Side-chain substitutions in a minibinder against a putative transposase

The starting design was a helical minibinder of 65 residues, modelled against a putative transposase from the TACK group. All structures and binding outcomes described here were computed rather than measured.

Target sequence: MRRKDMEREYNNLAIDVGKRKCRAAVKDSDGNILDEFFFANDLDGRTRLVEAAHKYYPCRAVLESTGNMWIKVHDALEESGIDTKVAHPYKTRIIAEARIKSDKLDARILADLLRADLIYGSYVPPKEFREKRGRL

Starting binder: MTLEEIDRMSQAQKVEAAGRFLRILPNGEPGAAEAERLIVEIARRSSVSPATLLQDAERWLARNQ

Predicted complex (target, then binder):
């Protein structure tokens, strides 16, 4: 029995985190696109992201980040119970370019990498050592 | 390094070459963009997946400190 035949029932949510606008794609385990949408990187947009993740439950997530714009998106998903990874920026790009000859790393490609267990993860520090969280 | 040189490499040589290029990527030096492109071309020509190549290259790099 091959492992992929036994337990790969997660939907795969990928987020390309931008400064103000994020793009999300959801793929099932076979690679079919179930949803694509934009959301703002603010409280309302992150609430809609979390709602989408639970609409497609069971769901796991990946996001790509440079700088610290990923933290609020990651934390919103993690706090809602979604297993969430942060993709290594250049190692994940190398994989994408080598596998599919794309010079862009977008949400659809990240979702394909996630469903194939090919995400090169970055370290996510314990919650208390991330950038400040809160109401401001 | 040329694509024809990469084509002549054994898989073990590809792992070593990728490891050497990975060493210089974090520096952001003028050669970093070319090193990344060469790792992509090595990965495309490898007998293993690109993720496995990167894992093997990182293991090689750790052993050859």
């Amino acid at each position: 029995m091959r492992r992929k035949d036994m337990e790969r029932e997660y939907n795969n949510l990928a987020i390309d985190v931008g400064k103000r606008k994020c793009r999300a794609a959801v793929k099932d385990s076979d690679g079919n696109i179930l949803d694509e949408f934009f959301f703002a990187n603010d409280l309302d947009g992150r609430t809609r992201l979390v709602e989408a993740a639970h609409k497609y439950y069971p769901c796991r997530a990946v996001l790509e980040s440079t700088g610290n714009m990923w933290i609020k998106v990651h934390d919103a998903l993690e706090e809602s119970g979604i297993d969430t990874k942060v993709a290594h920026p250049y190692k994940t790009r190398i994989i994408a370019e080598a596998r599919i000859k794309s010079d862009k790393l977008d949400a659809r490609i990240l979702a394909d990498l996630l469903r194939a267990d090919l995400i090169y993860g970055s370290y996510v520090p314990p919650k208390e050592f991330r950038e400040k969280r809160g109401r401001l | 390094m040329t694509l024809e040189e990469i084509d002549r490499m054994s898989q073990a040589q590809k792992v070593e070459a990728a490891g050497r290029f990975l060493r210089i990527l974090p520096n952001g030096e003028p050669g970093a963009a070319e090193a990344e492109r060469l790792i992509v071309e090595i990965a495309r020509r490898s007998s293993v997946s690109p993720a496995t190549l990167l894992q093997d290259a990182e293991r090689w790099l750790a052993r050859n400190q």

The binder lay against a helical stretch of the target and a nearby loop. From its helix 2, L25 touched target Y90. Along helix 3, E36 formed a salt bridge with target R93, I39 and V40 rested on target I94, and R44 hydrogen-bonded to the backbone of target E97. Along helix 4, P50 and L54 covered target I95, while Q55 and E58 reached target Y120 in the loop. Each round altered the template, meaning the best design up to that point.

Round 1 introduced L25→I, and the binder was predicted to engage the target more tightly than the starting design did. Both side chains packed against target Y90, so the contacts did not explain the gain, although the branched isoleucine may have fitted the ring better. This variant became the template.

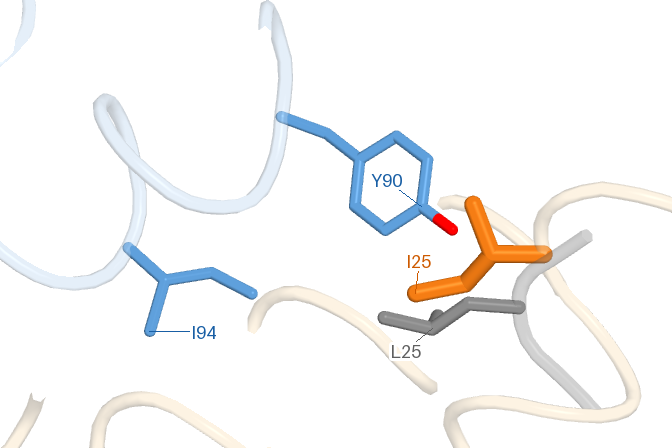
L25→I beside target Y90 and I94, with the old side chain in gray, the new one in orange and target residues in blue. The close-ups each come from a single predicted structure, whose polar contacts are dashed; the text follows the consensus of the predictions, so the two can differ.

In round 2, E36→G made the predicted hold on the target far looser. The glutamate had paired with target R93 and leaned on target I94, whereas the variant could not be placed with confidence. Glycine offers neither charge nor a packing surface, and it may also have destabilized helix 3. The template kept E36.

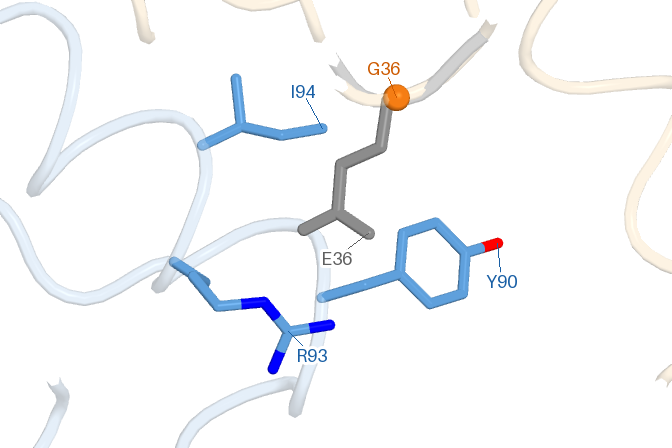
E36→G, overlaid on the template's pose, with target Y90, R93 and I94.

After A51→I + L54→F in round 3, computed affinity stood about level with the template's. Alanine had only grazed target I95 and Y120, while isoleucine packed against target L118 and Y120. Phenylalanine kept the leucine's partners, target K91, I94, I95 and Y120. Elsewhere, binder L22 gained packing, and binder P50, Q55 and E58 lost some. Gains and losses may have cancelled, and neither substitution was retained.

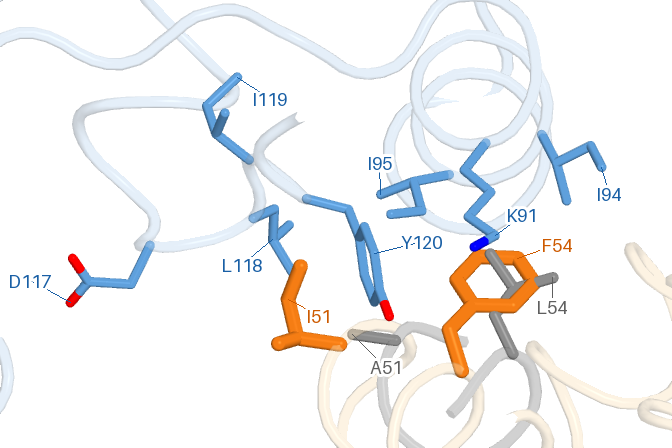
A51→I + L54→F among target K91, I94, I95, L118 and Y120.

Carrying Q55→I, the binder of round 4 was impaired in predicted binding. Glutamine had lain against target Y120, but isoleucine scarcely reached it. Greater hydrophobicity was probably of little use in a side chain too short to meet the ring, and Q55 stayed.

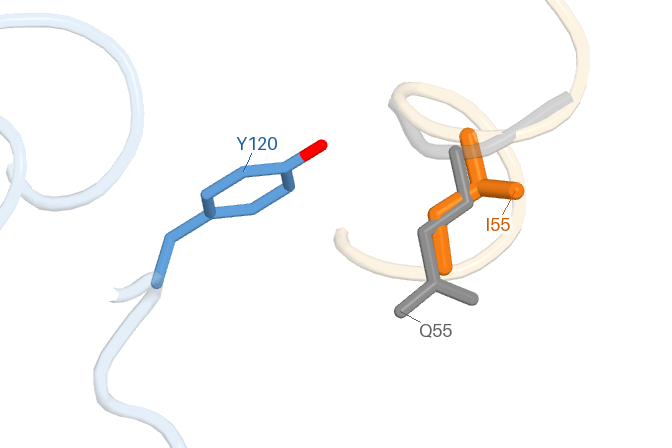
Q55→I next to target Y120.

Round 5 tested E58→D, which improved modelled affinity. Aspartate preserved the salt bridge to target K91 and the hydrogen bond to target Y120, giving up only the glutamate's packing on the lysine. With no new contact to explain the gain, one possibility is that the shorter acid had less flexibility to lose on binding. D58 entered the template.

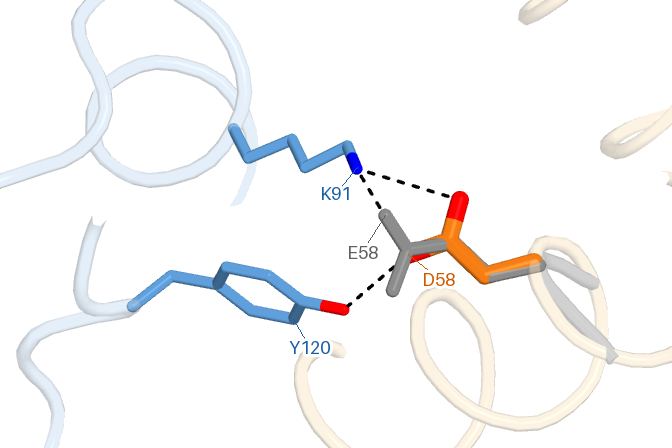
E58→D with target K91 and Y120.

The binder bearing L54→K, in round 6, was predicted to engage the target far less tightly than the template. Leucine had nestled among target I94, I95, Y120 and the side chain of K91, and with lysine no reliable binding pose emerged. Placing a positive charge in this largely nonpolar site, beside another lysine, was probably costly. L54 was kept.

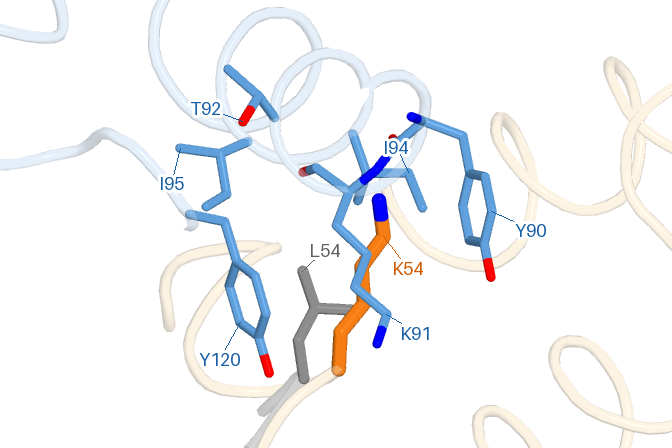
L54→K, overlaid on the template's pose, with target K91, I94, I95 and Y120.

In round 7, D58→K greatly loosened the computed hold and left the binder's position uncertain. The aspartate had linked target K91 and Y120. Reversing its charge presumably turned attraction to K91 into repulsion, and the variant was discarded.

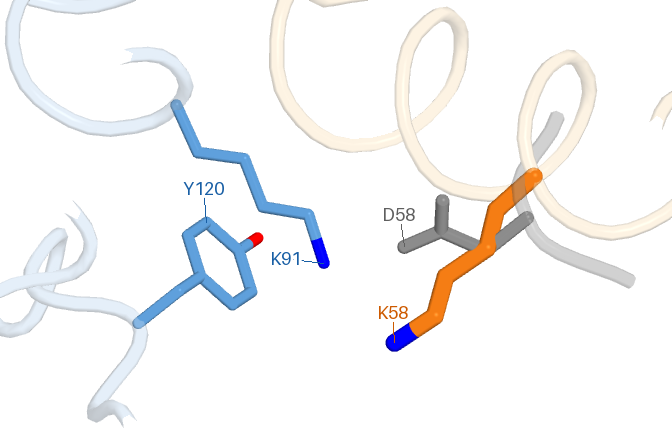
D58→K beside target K91 and Y120.

Predicted affinity after D58→W, in round 8, stood far below the template's. Again there was no dependable pose. Tryptophan is bulky and cannot form the aspartate's salt bridge with target K91, so the two rounds together suggested that avoiding repulsion was not enough and that this site called for an acid. D58 remained.

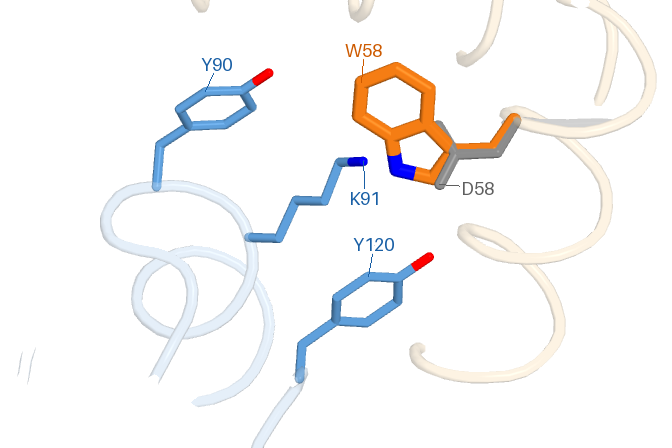
D58→W, overlaid on the template's pose, with target Y90, K91 and Y120.

With E36→N in round 9, the binder was impaired in modelled binding. The shorter, neutral asparagine lost the salt bridge to target R93 and only brushed target I94 and E97. It fared less poorly than glycine had, but polarity alone apparently could not replace the glutamate's charge and reach. The template was unchanged.

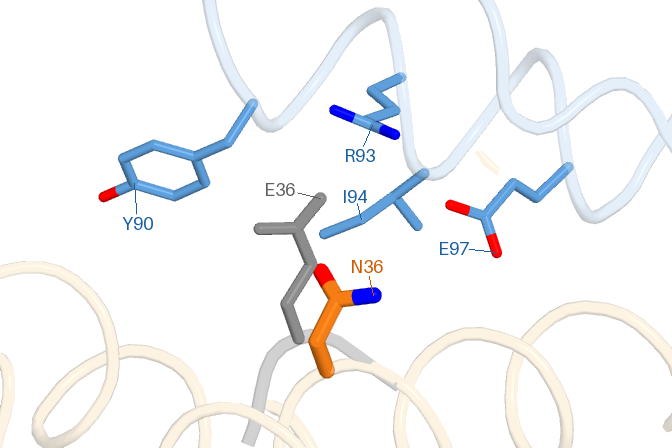
E36→N near target R93, I94 and E97.

Round 10 combined P26→E + A51→L, and predicted affinity improved greatly. Proline had hardly met target Y90, whereas glutamate hydrogen-bonded to it and formed a salt bridge with target K91. Leucine extended the alanine's marginal contact into packing on target I95, L118 and Y120, and binder L22 also came to rest on target Y90. Each substitution suited its surroundings, an acid beside a lysine and a hydrocarbon on a nonpolar patch, but their shares of the gain could not be separated. Both joined the template.

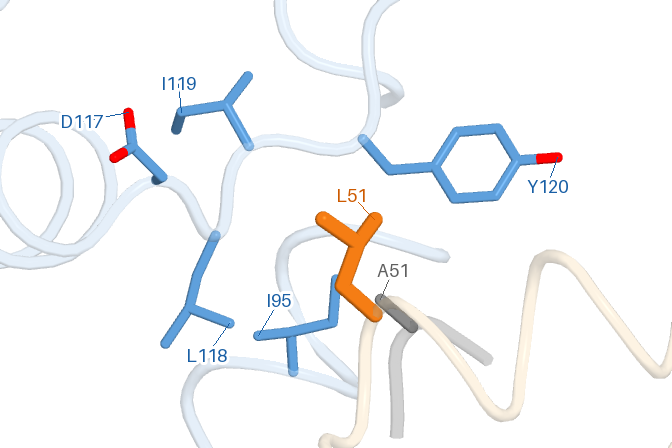
A51→L against target I95, L118 and Y120.

The binder bearing P50→S + D58→E, in round 11, was expected to engage the target far less tightly than the template. Proline had covered target I95 and A98, but serine touched only I95. Glutamate kept the salt bridge to target K91 without the hydrogen bond to target Y120, and binder Q55 also lost its packing on that tyrosine. Round 5 had already favored aspartate, though either substitution could have contributed here. Neither was adopted.

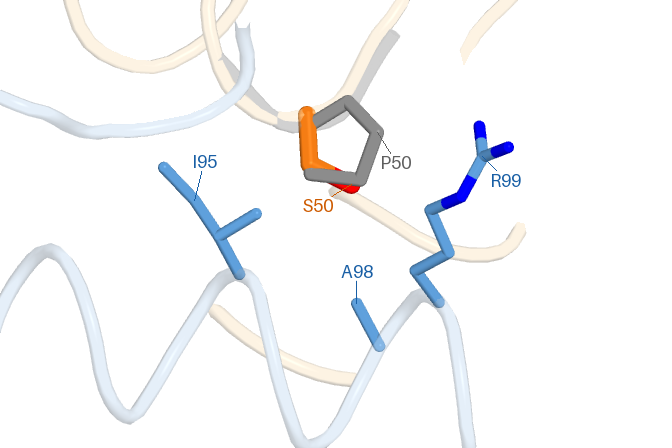
P50→S with target I95, A98 and R99.

In round 12, E26→R made the predicted hold far looser, with no trustworthy pose. The glutamate had bonded to target Y90 and K91. As at binder position 58, a positive charge facing K91 was the likely problem, and E26 was retained.

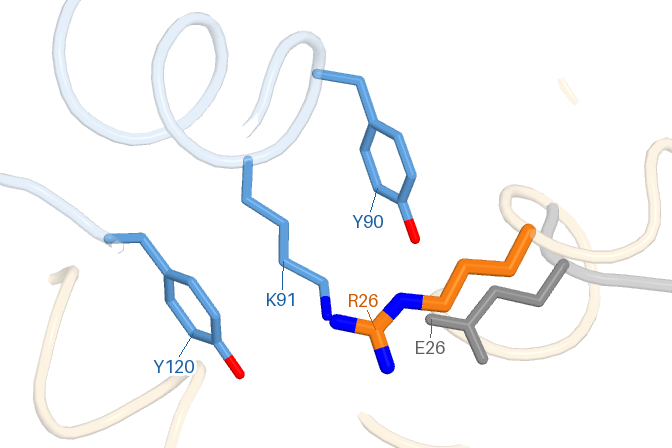
E26→R, overlaid on the template's pose, with target Y90, K91 and Y120.

Computed affinity after E36→M + L54→Y, in round 13, fell far below the template's, and the complex could not be modelled with confidence. Methionine removed the charge that had paired with target R93, while tyrosine brought a ring and a polar hydroxyl to the leucine's site around target I94 and I95. Either could have been responsible, and the pair was dropped.

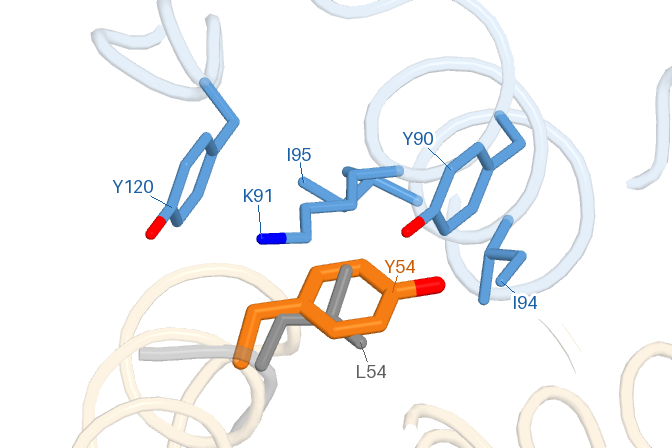
L54→Y among target Y90, K91, I94, I95 and Y120.

Carrying E26→Y + P50→S, the binder of round 14 was severely impaired in predicted binding. Tyrosine packed on and hydrogen-bonded to target K91, but the salt bridge and the bond to target Y90 were gone. Serine again missed target A98. Binder E36 gained contacts with target Y90 but lay close to the like-charged target E97, while binder L22 lost target Y90 and binder V40 lost target I94. The interface appeared to have shifted, with neither substitution singled out as the cause, and the template stood.

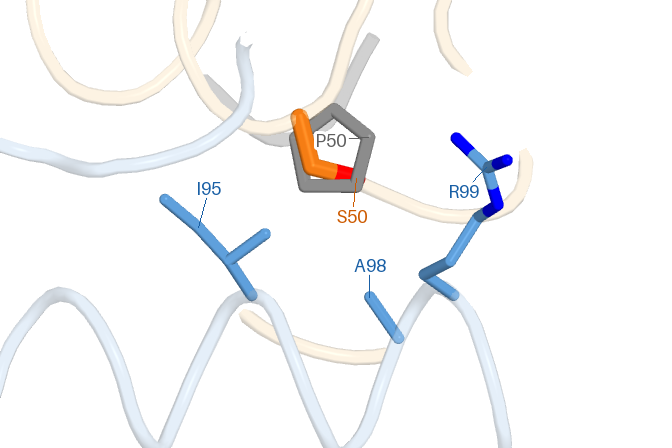
P50→S beside target I95, A98 and R99.

Round 15 introduced V40→Y, which sharply diminished modelled affinity. Valine had fitted against target I94, E97 and A98. Tyrosine lost I94, and the hydrogen bond from binder R44 to the target backbone disappeared as well. The ring was probably too large for this close approach of helices, so V40 stayed.

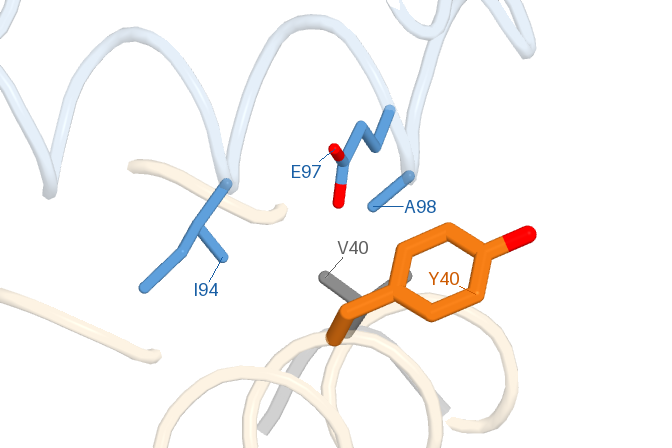
V40→Y against target I94, E97 and A98.

With R44→F in round 16, the binder was predicted to engage the target less tightly than the template. Arginine had hydrogen-bonded to the backbone of target E97 and packed on target A98. Phenylalanine, which has no side-chain donor, lay against target K101 instead, apparently an inadequate exchange. R44 was kept.

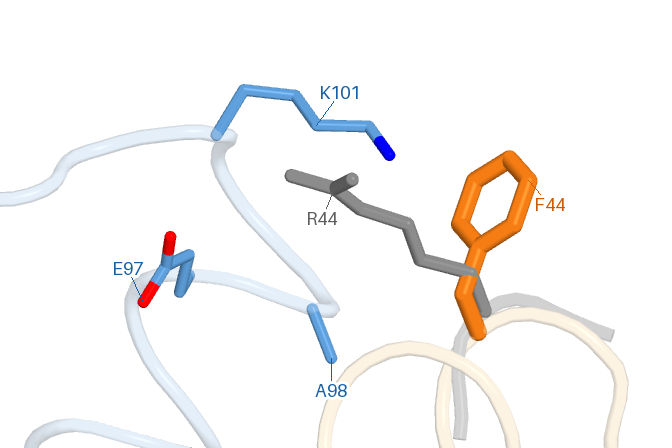
R44→F with target E97, A98 and K101.

The best design was therefore that of round 10, carrying L25→I + P26→E + A51→L + E58→D. Its interface was modelled with confidence, and its predicted binding was far better than that of the starting design.

Final binder: MTLEEIDRMSQAQKVEAAGRFLRIIENGEPGAAEAERLIVEIARRSSVSPLTLLQDADRWLARNQ

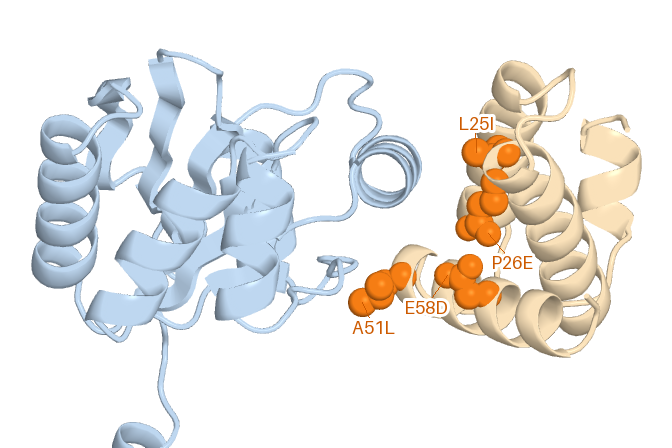
The final complex, with the target in pale blue, the binder in pale orange and the side chains that differ from the start as orange spheres.

For this target, the predictions favor a nonpolar center bordered by complementary charges. Target I94, I95, A98, L118 and Y120 are best covered by moderate-sized hydrophobic side chains, here binder I39, V40, P50, L51 and L54, with L22 and I25 on target Y90. Target K91 favors acids, glutamate at binder position 26 and aspartate at 58, which also hydrogen-bond to target Y90 and Y120, respectively. Target R93 favors glutamate at binder position 36. At the edges, binder R44 supplies a donor to the backbone of target E97, and binder Q55 has the length to reach target Y120.

The same predictions argue against positive charge at binder positions 26, 54 or 58, against removing the acid at 36, and against aromatic replacements at 40, 44 or 58. Serine at 50 and tyrosine at 26 or 54 also call for caution, although they were tested only in combination with another substitution.